The target is the bacterial phosphohistidine phosphatase SixA.

Target sequence: MKLLLVRHAIAEDTETFNAAGGGSDALRPLTEAGRKKMRKGANRLRTQLSGIDLLASSPLLRARETADIIARAFGEVPVVERTELDYHAPVEVALGWLEQLPGSGTVLVVGHQPHLGLLAGLLLTGAARPLIAFRKGGAALLEFPDRISAGEGVLHWVLTASQLRSLKQD

Starting binder sequence: QAFPAEYPLAGAADEEQRRENLAKVRAENRALSAKARAGTITPAEQERNHQLTALLRAIYEEMYGKEDI

Folding the sequences together gives this model.
Amino acid sequence: MKLLLVRHAIAEDTETFNAAGGGSDALRPLTEAGRKKMRKGANRLRTQLSGIDLLASSPLLRARETADIIARAFGEVPVVERTELDYHAPVEVALGWLEQLPGSGTVLVVGHQPHLGLLAGLLLTGAARPLIAFRKGGAALLEFPDRISAGEGVLHWVLTASQLRSLKQD
Amino acid sequence: QAFPAEYPLAGAADEEQRRENLAKVRAENRALSAKARAGTITPAEQERNHQLTALLRAIYEEMYGKEDI
């Protein structure tokens, strides 16, 4: 099975959001530039995938908005919010959820740093250590011979948001 | 400030206490964040959510380096 790990796109600056009276950090949205860049990257990502069987995101707004952009690019794929993908969750909890998934198809998850880097370490090496330095809107493709399990992942590629936007257009 | 200025603490016993405190901060702030997304958060809870988010950011920066979480 294939697993894509995606870091949420460019969000408003934390200090600017707070100074504007923006409320909870959970509500901190993507910037307009972040949305535009993510739309382009998501459209180009379609050349790398036959489709998405499960699209999940952290419930934080910046992650959900990123997932919604990806969902639209792939033909309105339903988005499922998972608290296991929130940076508040230990990465072992995210692994526990991923292990319950079928051993076939393509799953895409939208999350946060440093959580995704730690999760990538767990999936690729069996140790929860910061392995991949994800950029905002960047992605990694992992493949598993069957169901997702720690240490069994094979890394196909890691691309920054800029590199995603540079992929061949169809 | 609503949080002890002495976190993190040194030593092995302090490491277990740090892990327990981190788990409590994570659980509380996840719940407050969910209230914010649902539109049910009170002004006092929003202030607490700001404080706990700042604390978690500082802890994660110490553990893993600077990241926009």
């Amino acid at each position: 099975m294939k697993l894509l790990l995606v870091r949420h796109a460019i969000a408003e600056d934390t200090e600017t959001f707070n100074a504007a009276g923006g409320g909870s950090d959970a509500l901190r949205p993507l910037t307009e530039a972040g949305r535009k860049k993510m739309r382009k990257g998501a459209n180009r990502l379609r050349t790398q995938l036959s489709g998405i069987d499960l699209l999940a995101s952290s419930p934080l707004l910046r992650a959900r908005e990123t997932a919604d952009i990806i969902a639209r690019a792939f033909g309105e794929v339903p988005v499922v919010e998972r608290t296991e993908l929130d940076y508040h969750a230990p990465v072992e909890v995210a692994l526990g959820w991923l292990e319950q998934l079928p051993g076939s198809g393509t799953v895409l998850v939208v999350g946060h740093q440093p959580h995704l880097g730690l999760l990538a370490g767990l999936l690729l090496t069996g140790a929860a250590r910061p392995l991949i330095a994800f950029r905002k809107g960047g992605a990694a493709l992992l493949e598993f011979p069957d169901r997702i399990s720690a240490g069994e992942g094979v890394l196909h590629w890691v691309l920054t948001a800029s590199q995603l936007r540079s992929l061949k257009q169809d | 400030q609503a949080f002890p200025a002495e976190y993190p603490l040194a030593g092995a016993a302090d490491e277990e206490q740090r892990r327990e405190n981190l788990a409590k901060v994570r659980a509380e702030n996840r719940a407050l964040s969910a209230k914010a997304r649902a539109g049910t958060i009170t002004p006092a809870e929003q202030e607490r959510n700001h404080q706990l988010t700042a604390l978690l950011r500082a802890i994660y920066e110490e553990m893993y380096g600077k990241e926009d979480i």

All structures and binding outcomes described here are computed predictions, not measurements.

## Step 1: R57Y

R57Y likely makes the binder much looser than the starting design, our first template. R57, on the binder's second helix, lies against target T14 and forms a salt bridge with D25, despite the nearby positive charge of target R28. The variant cannot be placed reliably, plausibly because a neutral ring cannot replace that charge pairing. We keep the arginine.

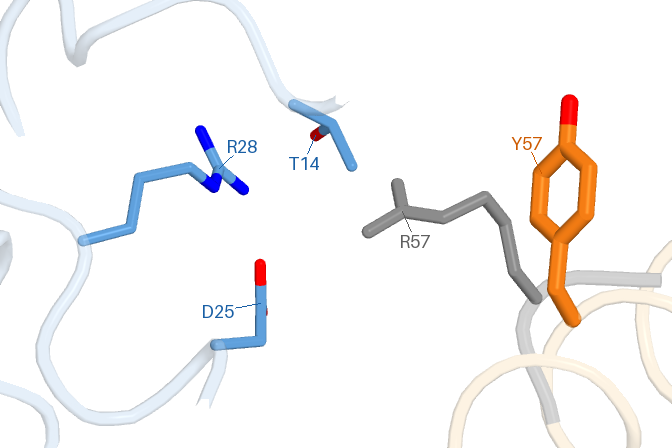
R57Y superposed on the template's pose near target T14, D25 and R28, with the old side chain gray, the new one orange and target residues blue. Only one of the repeated predictions is pictured each time, with dashes for its possible hydrogen bonds; only those that persist from model to model count as bonds in the text.

## Step 2: E67M+I69G

Introducing E67M+I69G sharply lowers the predicted affinity. In the binder's C-terminal tail, E67 pairs with target R7 and touches Q113, while I69 rests against target Y87 and hydrogen-bonds through its backbone to R62 and H112. No dependable pose emerges. Glycine may leave the tail too floppy, but the charge at 67 disappears too, so neither can be singled out. Both are dropped.

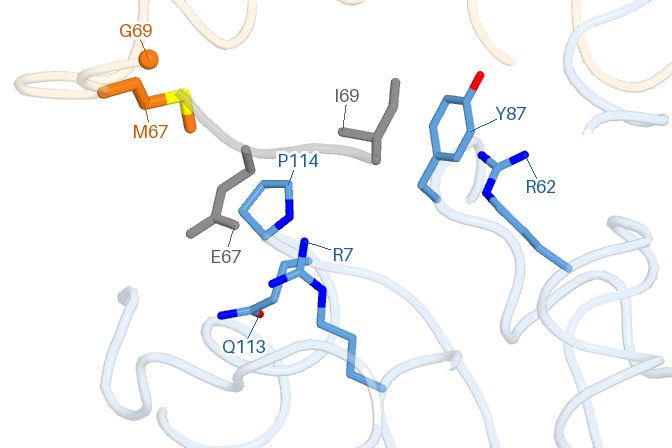
E67M+I69G overlaid on the template's pose, with target R7, R62, Y87, Q113 and P114.

## Step 3: R26T+R37Y

Bearing R26T+R37Y, the binder is expected to bind far less strongly. Both sit on its first helix. R26 leans on target H88, while R37 lies across target A26, L27 and L61, hydrogen-bonds to the P59 backbone and pairs with E81. The variant's placement is uncertain. R37 has more to lose, making it the likelier cause, and the template stays.

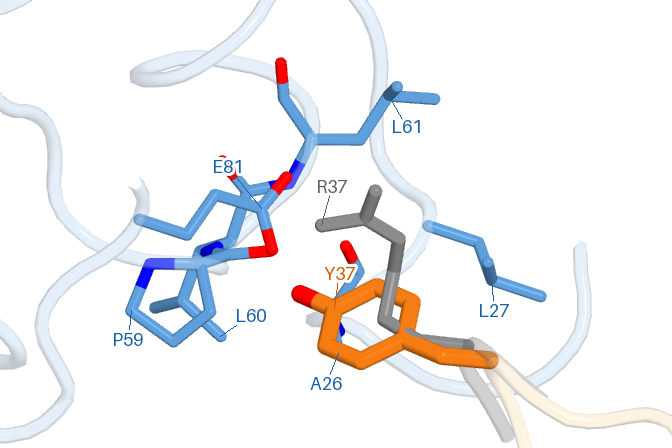
R37Y superposed on the template's pose, with target A26, L27, P59, L60, L61 and E81.

## Step 4: L9I+E67Q

L9I+E67Q likely gives a tighter binder than the template. Binder position 9 is in a loop with no persistent target contact before or after. Q67 gives up glutamate's salt bridge to target R7 and now lies against P114 as well as Q113. Binder R37 also loses its hydrogen bond to the target P59 backbone. A neutral amide may suit the uncharged Q113 and P114 surface, though L9I could contribute indirectly. This becomes the template.

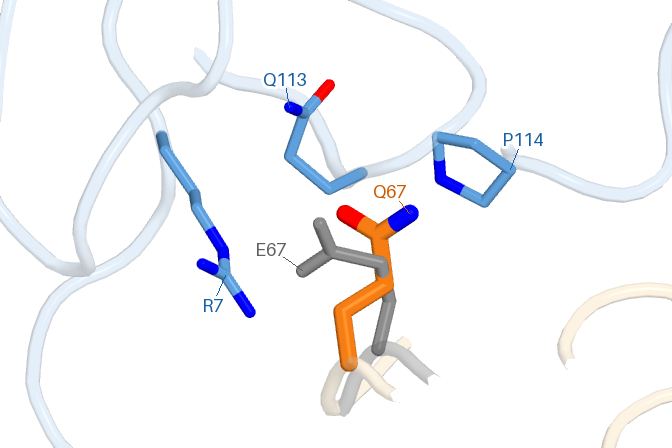
E67Q with target R7, Q113 and P114.

## Step 5: R37G+Y60V

Introducing R37G+Y60V greatly reduces the modelled affinity. In the current template, R37 rests on target A26 and P59. Y60, on the binder's second helix, contacts target Y87 and P114 and hydrogen-bonds to the Y87 backbone. The variant finds no convincing pose. Both replacements shorten a contacting side chain, and glycine can weaken a helix, so either could be responsible. Neither is kept.

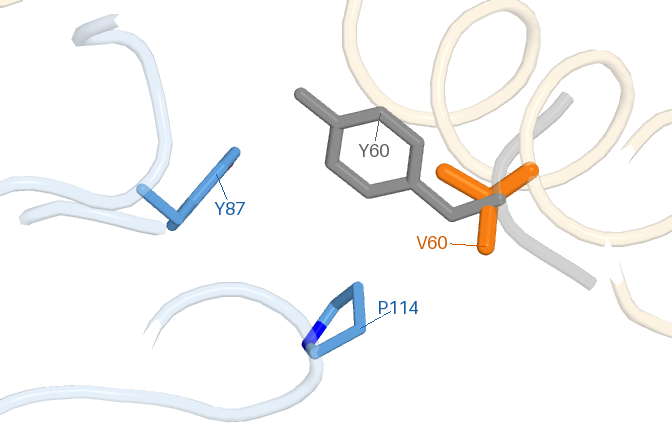
Y60V overlaid on the template's pose beside target Y87 and P114.

## Step 6: Y60F

With Y60F alone, the binder is predicted to bind much less strongly. Phenylalanine retains the ring that lay against target Y87 and P114, removing only the hydroxyl, yet the complex can no longer be modelled with confidence. This suggests that the hydrogen bond to the target Y87 backbone helps fix the binder in place. Tyrosine stays.

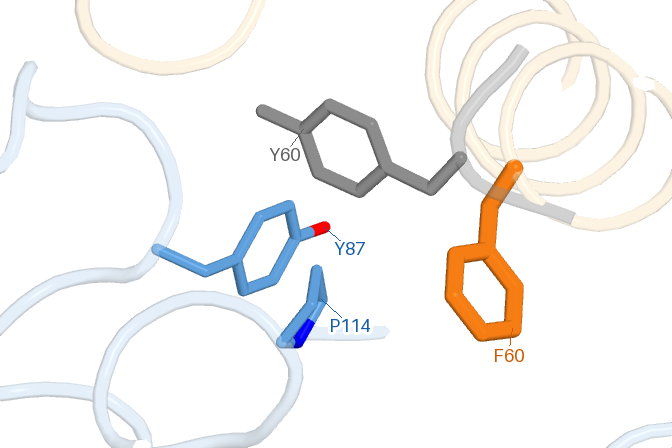
Y60F superposed on the template's pose, with target Y87 and P114.

## Step 7: Q46F

Q46F likely leaves the binder about as tight as the template. Q46, on the second helix, only grazes target G23, whereas phenylalanine covers G23 and S24. Elsewhere, binder R37 regains its salt bridge to target E81 and binder Y64 loses touch with target P130. These shifts may cancel, or this small-residue loop may offer a ring little burial. The mutation is not retained.

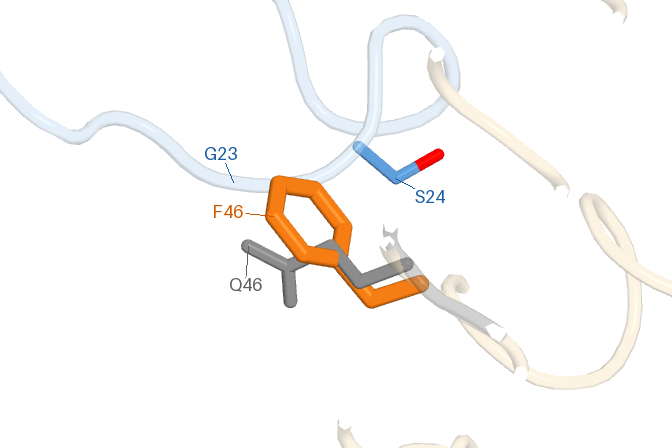
Q46F beside target G23 and S24.

## Step 8: Y60D+I69V

Introducing Y60D+I69V lowers the predicted affinity severely. The binder adopts a different pose, in which D60 hydrogen-bonds to target Y87 and H88 but loses P114 and sits near the like charge of D25. V69 preserves isoleucine's contacts and adds a backbone hydrogen bond to target H8. Charge repulsion and loss of the ring at 60 seem the likelier problems, although the pair is not separated. We discard both.

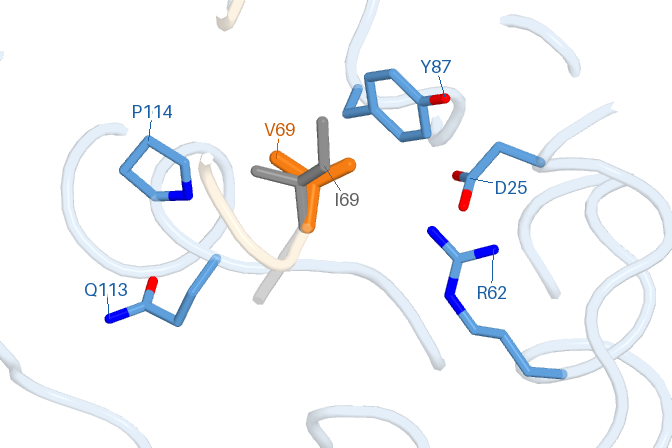
I69V with target D25, R62, Y87, Q113 and P114.

## Step 9: A36I

Carrying A36I, the binder is expected to bind far more weakly. A36, on the first helix, just brushes target S24 and L27, and the isoleucine variant has no trustworthy pose. A light contact need not mean spare room: a β-branched side chain may crowd the target here, and it favors a helix less than alanine does. A36 remains.

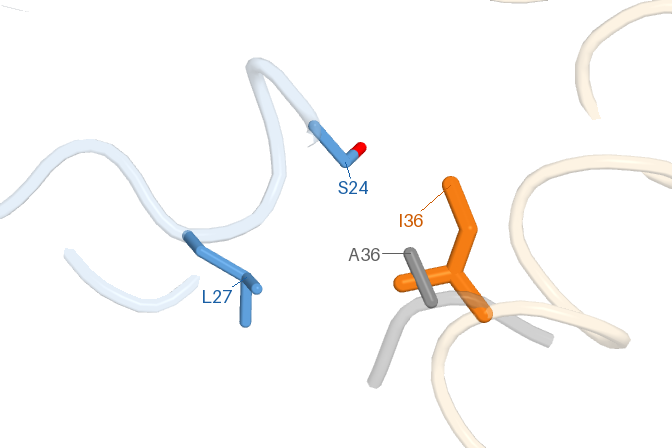
A36I next to target S24 and L27.

## Step 10: R26E+N29S

R26E+N29S likely makes the binder neither tighter nor looser. On the first helix, E26 touches target H88 as arginine did, and S29 keeps asparagine's hydrogen bond to H88 without its packing. Binder I69 gains a backbone hydrogen bond to target H8, while binder N49 loses its bond to target S24. Even a charge reversal appears tolerable at 26, at least in this pairing. The template is unchanged.

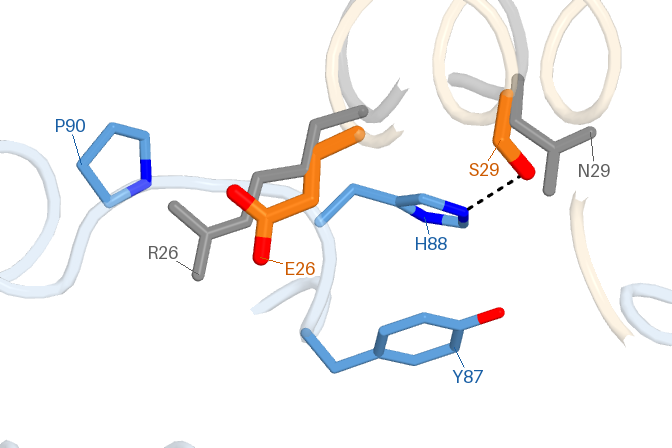
R26E+N29S with target Y87, H88 and P90.

## Step 11: A36T+Q46R

Introducing A36T+Q46R cuts the computed affinity drastically. The original residues make only glancing contacts, A36 with target S24 and L27, and Q46 with target G23. The variant cannot be positioned reliably. Threonine is β-branched like the isoleucine tried earlier, so crowding at 36 would fit, though the new arginine may also hurt. Both are set aside.

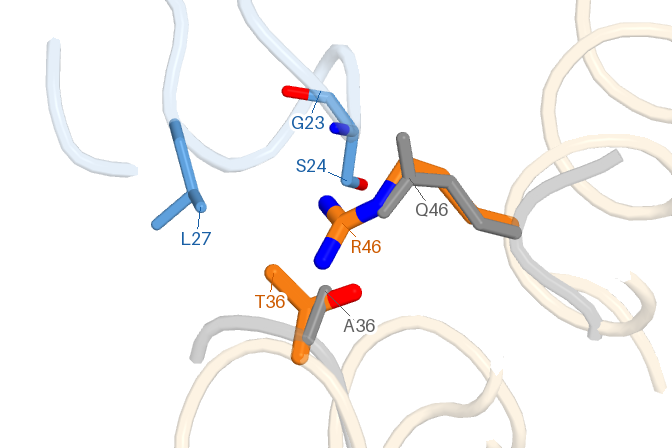
A36T+Q46R overlaid on the template's pose near target G23, S24 and L27.

## Step 12: S33A+D68S

Bearing S33A+D68S, the binder is predicted to bind less strongly. On the first helix, A33 skims target S24, A26 and H88 just as serine did. In the tail, S68 keeps the backbone hydrogen bond to target R7 but loses aspartate's salt bridges to R28 and K136. Binder I69 picks up a backbone bond to target H8. Leaving that basic patch without an acid is the most plausible cost, though S33A may share the blame. Neither goes forward.

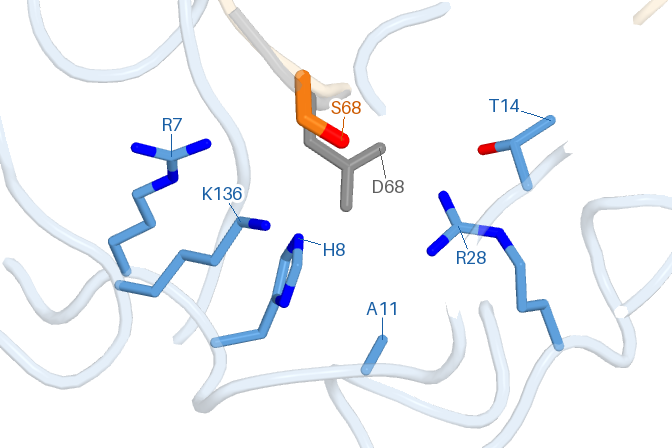
D68S among target R7, H8, A11, T14, R28 and K136.

## Step 13: H50N+Q67E

H50N+Q67E likely produces a much looser binder. H50, on the second helix, has only a faint contact with target N18, and Q67 lies against target Q113 and P114. No credible pose results. Restoring glutamate may undo the earlier gain, but the starting design held its pose with E67, so these contacts do not explain the size of the drop. The template stands.

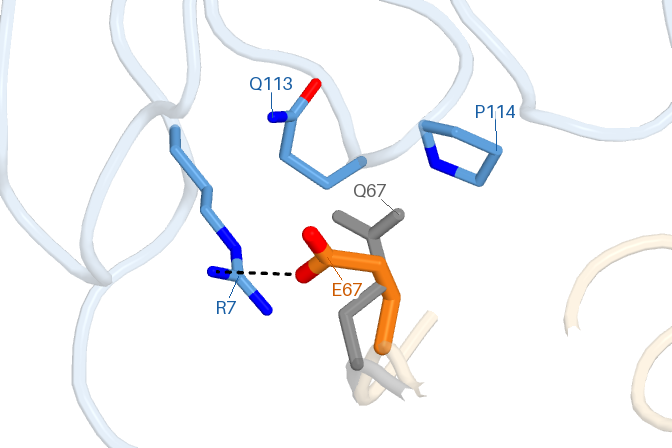
Q67E with target R7, Q113 and P114.

## Step 14: R26Q+R37W

Introducing R26Q+R37W lowers the expected affinity steeply. R26 touched target H88 and R37 lay over target A26 and P59, but the variant's placement is too uncertain to read new contacts. Since position 26 accepted glutamate in step 10, suspicion falls on tryptophan, which is rigid and neutral where arginine is flexible and charged. Both arginines stay.

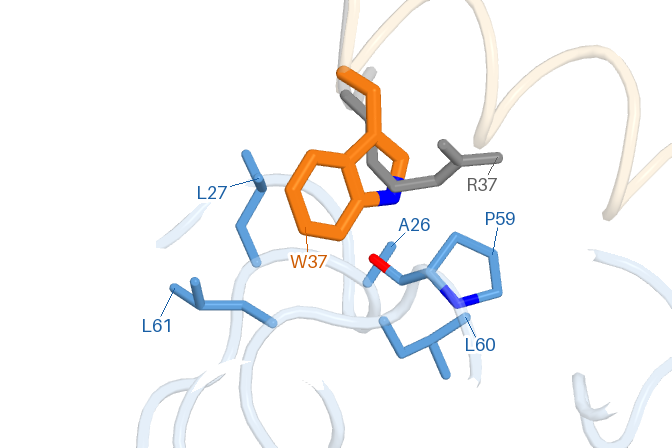
R37W with target A26, L27, P59, L60 and L61.

## Step 15: S33V

With S33V, the binder is modelled as binding less strongly. Serine's light contacts with target S24, A26 and H88 give way to firmer packing against A26 alone. Binder R37, one helical turn away, loses its own contact with A26 while regaining the salt bridge to target E81. Valine may displace the arginine, and the salt bridge evidently does not compensate. We keep serine.

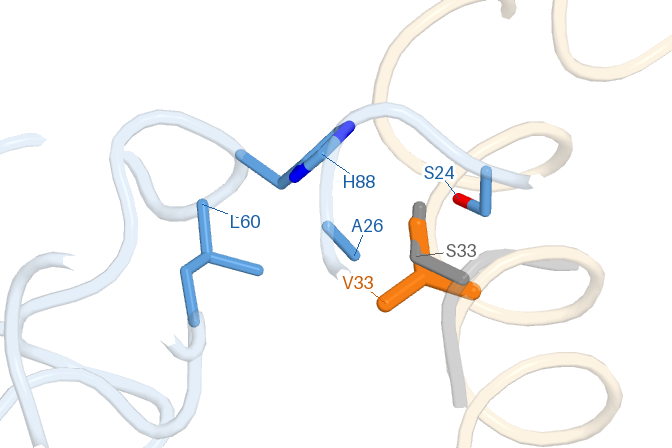
S33V near target S24, A26, L60 and H88.

## Step 16: R37Q+N49Q

R37Q+N49Q likely loosens binding considerably. R37 covered target A26 and P59, and N49, on the second helix, hydrogen-bonded to target S24. The variant settles into no reliable pose. Glutamine is shorter than arginine and uncharged, and it may overreach at 49. Every R37 replacement has fared badly, though always alongside another mutation. This pair is dropped too.

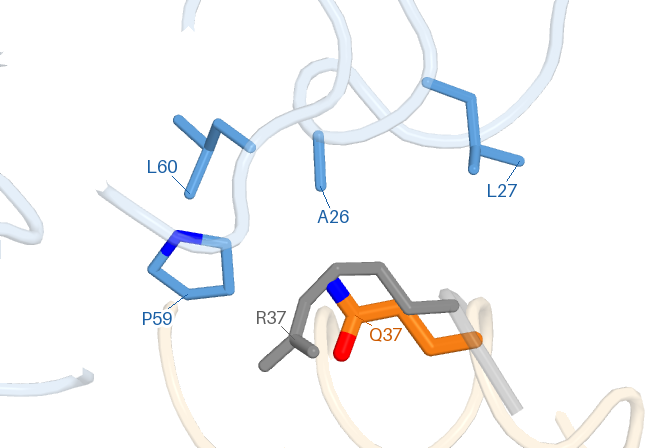
R37Q with target A26, L27, P59 and L60.

## Step 17: N29D

Introducing N29D raises the predicted affinity. Aspartate lies against target H88 and hydrogen-bonds to it, as asparagine did, while binder Y64 loses its contact with target P130. The contacts alone do not explain the gain. A carboxylate of the same shape may simply be a stronger partner for the histidine, particularly if that ring is partly protonated. N29D joins the template.

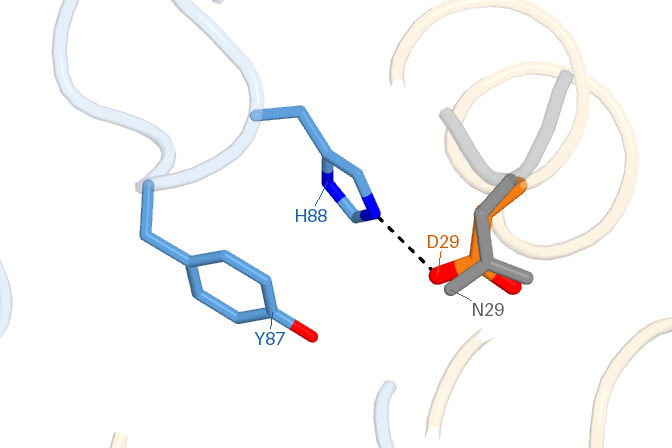
N29D beside target Y87 and H88.

## Step 18: G11D+R30M

Bearing G11D+R30M, the binder is expected to bind more strongly. Position 11, in a binder loop, has no lasting target contact with either residue. On the first helix, R30 touched only target H88, whereas M30 spreads across T83, D86 and H88. Binder Y64 also recovers target P130. Methionine's flexible, nonpolar chain probably fits this surface better, although G11D could help by stiffening its loop. Both enter the template.

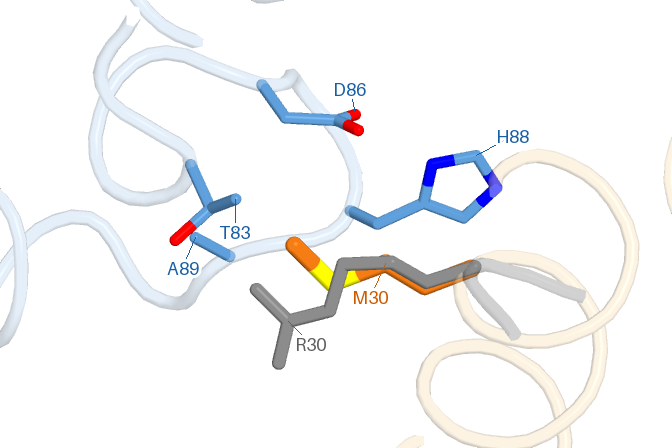
R30M with target T83, D86, H88 and A89.

## Step 19: R57K+I69Q

R57K+I69Q likely makes the binder looser than the template. K57 hydrogen-bonds to target T14 but loses the salt bridge with D25. Q69 trades backbone bonds to target R62 and H112 for one to H8, and no longer rests on Y87. Binder Y60 also loses its bond to the target Y87 backbone, and binder D68 its salt bridge with target R28. Positive charge alone may be insufficient at 57, or a polar residue at 69 may unseat the tail. Neither is adopted.

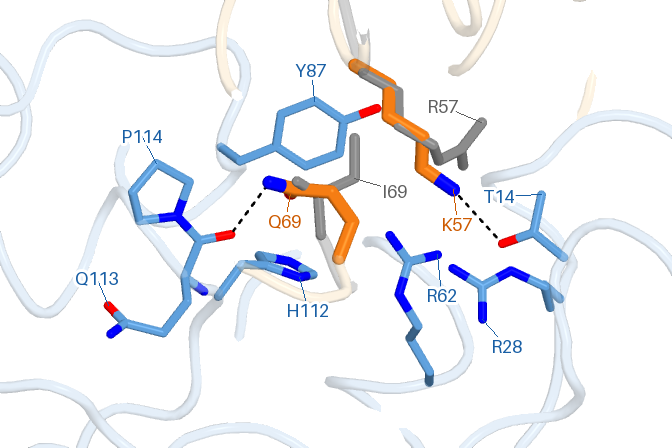
R57K+I69Q with target T14, R28, R62, Y87, H112, Q113 and P114.

## The final design

The best design is the template from step 18, carrying L9I+G11D+N29D+R30M+E67Q. It has a confidently modelled interface and is predicted to bind far more tightly than the starting design.

Final binder sequence: QAFPAEYPIADAADEEQRRENLAKVRAEDMALSAKARAGTITPAEQERNHQLTALLRAIYEEMYGKQDI

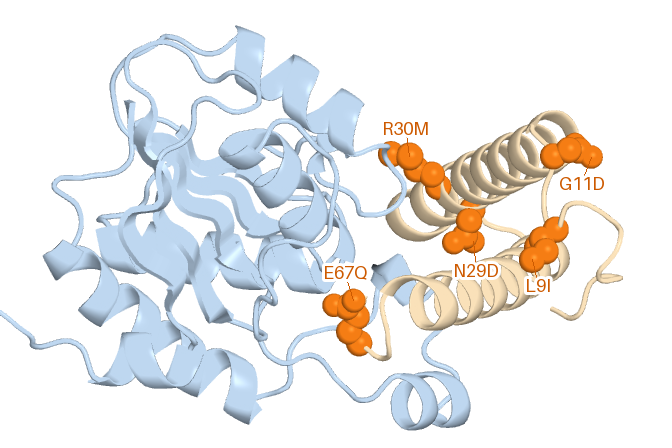
The final complex, with the target pale blue, the binder pale orange and side chains that differ from the start shown as orange spheres.

## What SixA wants from a binder

On the binder's first helix, the predictions favor aspartate at 29 against target H88, methionine at 30 across target T83, D86 and H88, and arginine at 37 over target A26 and P59. Positions 33 and 36 do best small, as serine and alanine.

On the second helix, they favor arginine at 57 to pair with target D25, and tyrosine at 60 to contact target Y87 and P114 and hydrogen-bond to the Y87 backbone. Binder N49, T53 and Y64 add contacts with target S24, D25 and the P114, L118 and P130 patch, respectively, though none was tested alone.

In the tail, they favor neutral glutamine at 67 against target Q113 and P114, an acid at 68 for target R28 and K136, and a hydrophobic residue at 69 against target Y87, with its backbone bonded to R62 and H112.

The preferences at 30, 37 and 67 to 69 rest on paired mutations and are less certain. The clearest predicted penalties come from removing the Y60 hydroxyl, putting tyrosine at 57, or placing β-branched side chains at 33 or 36. Extra contact is no guarantee of tighter predicted binding, as phenylalanine at 46 shows.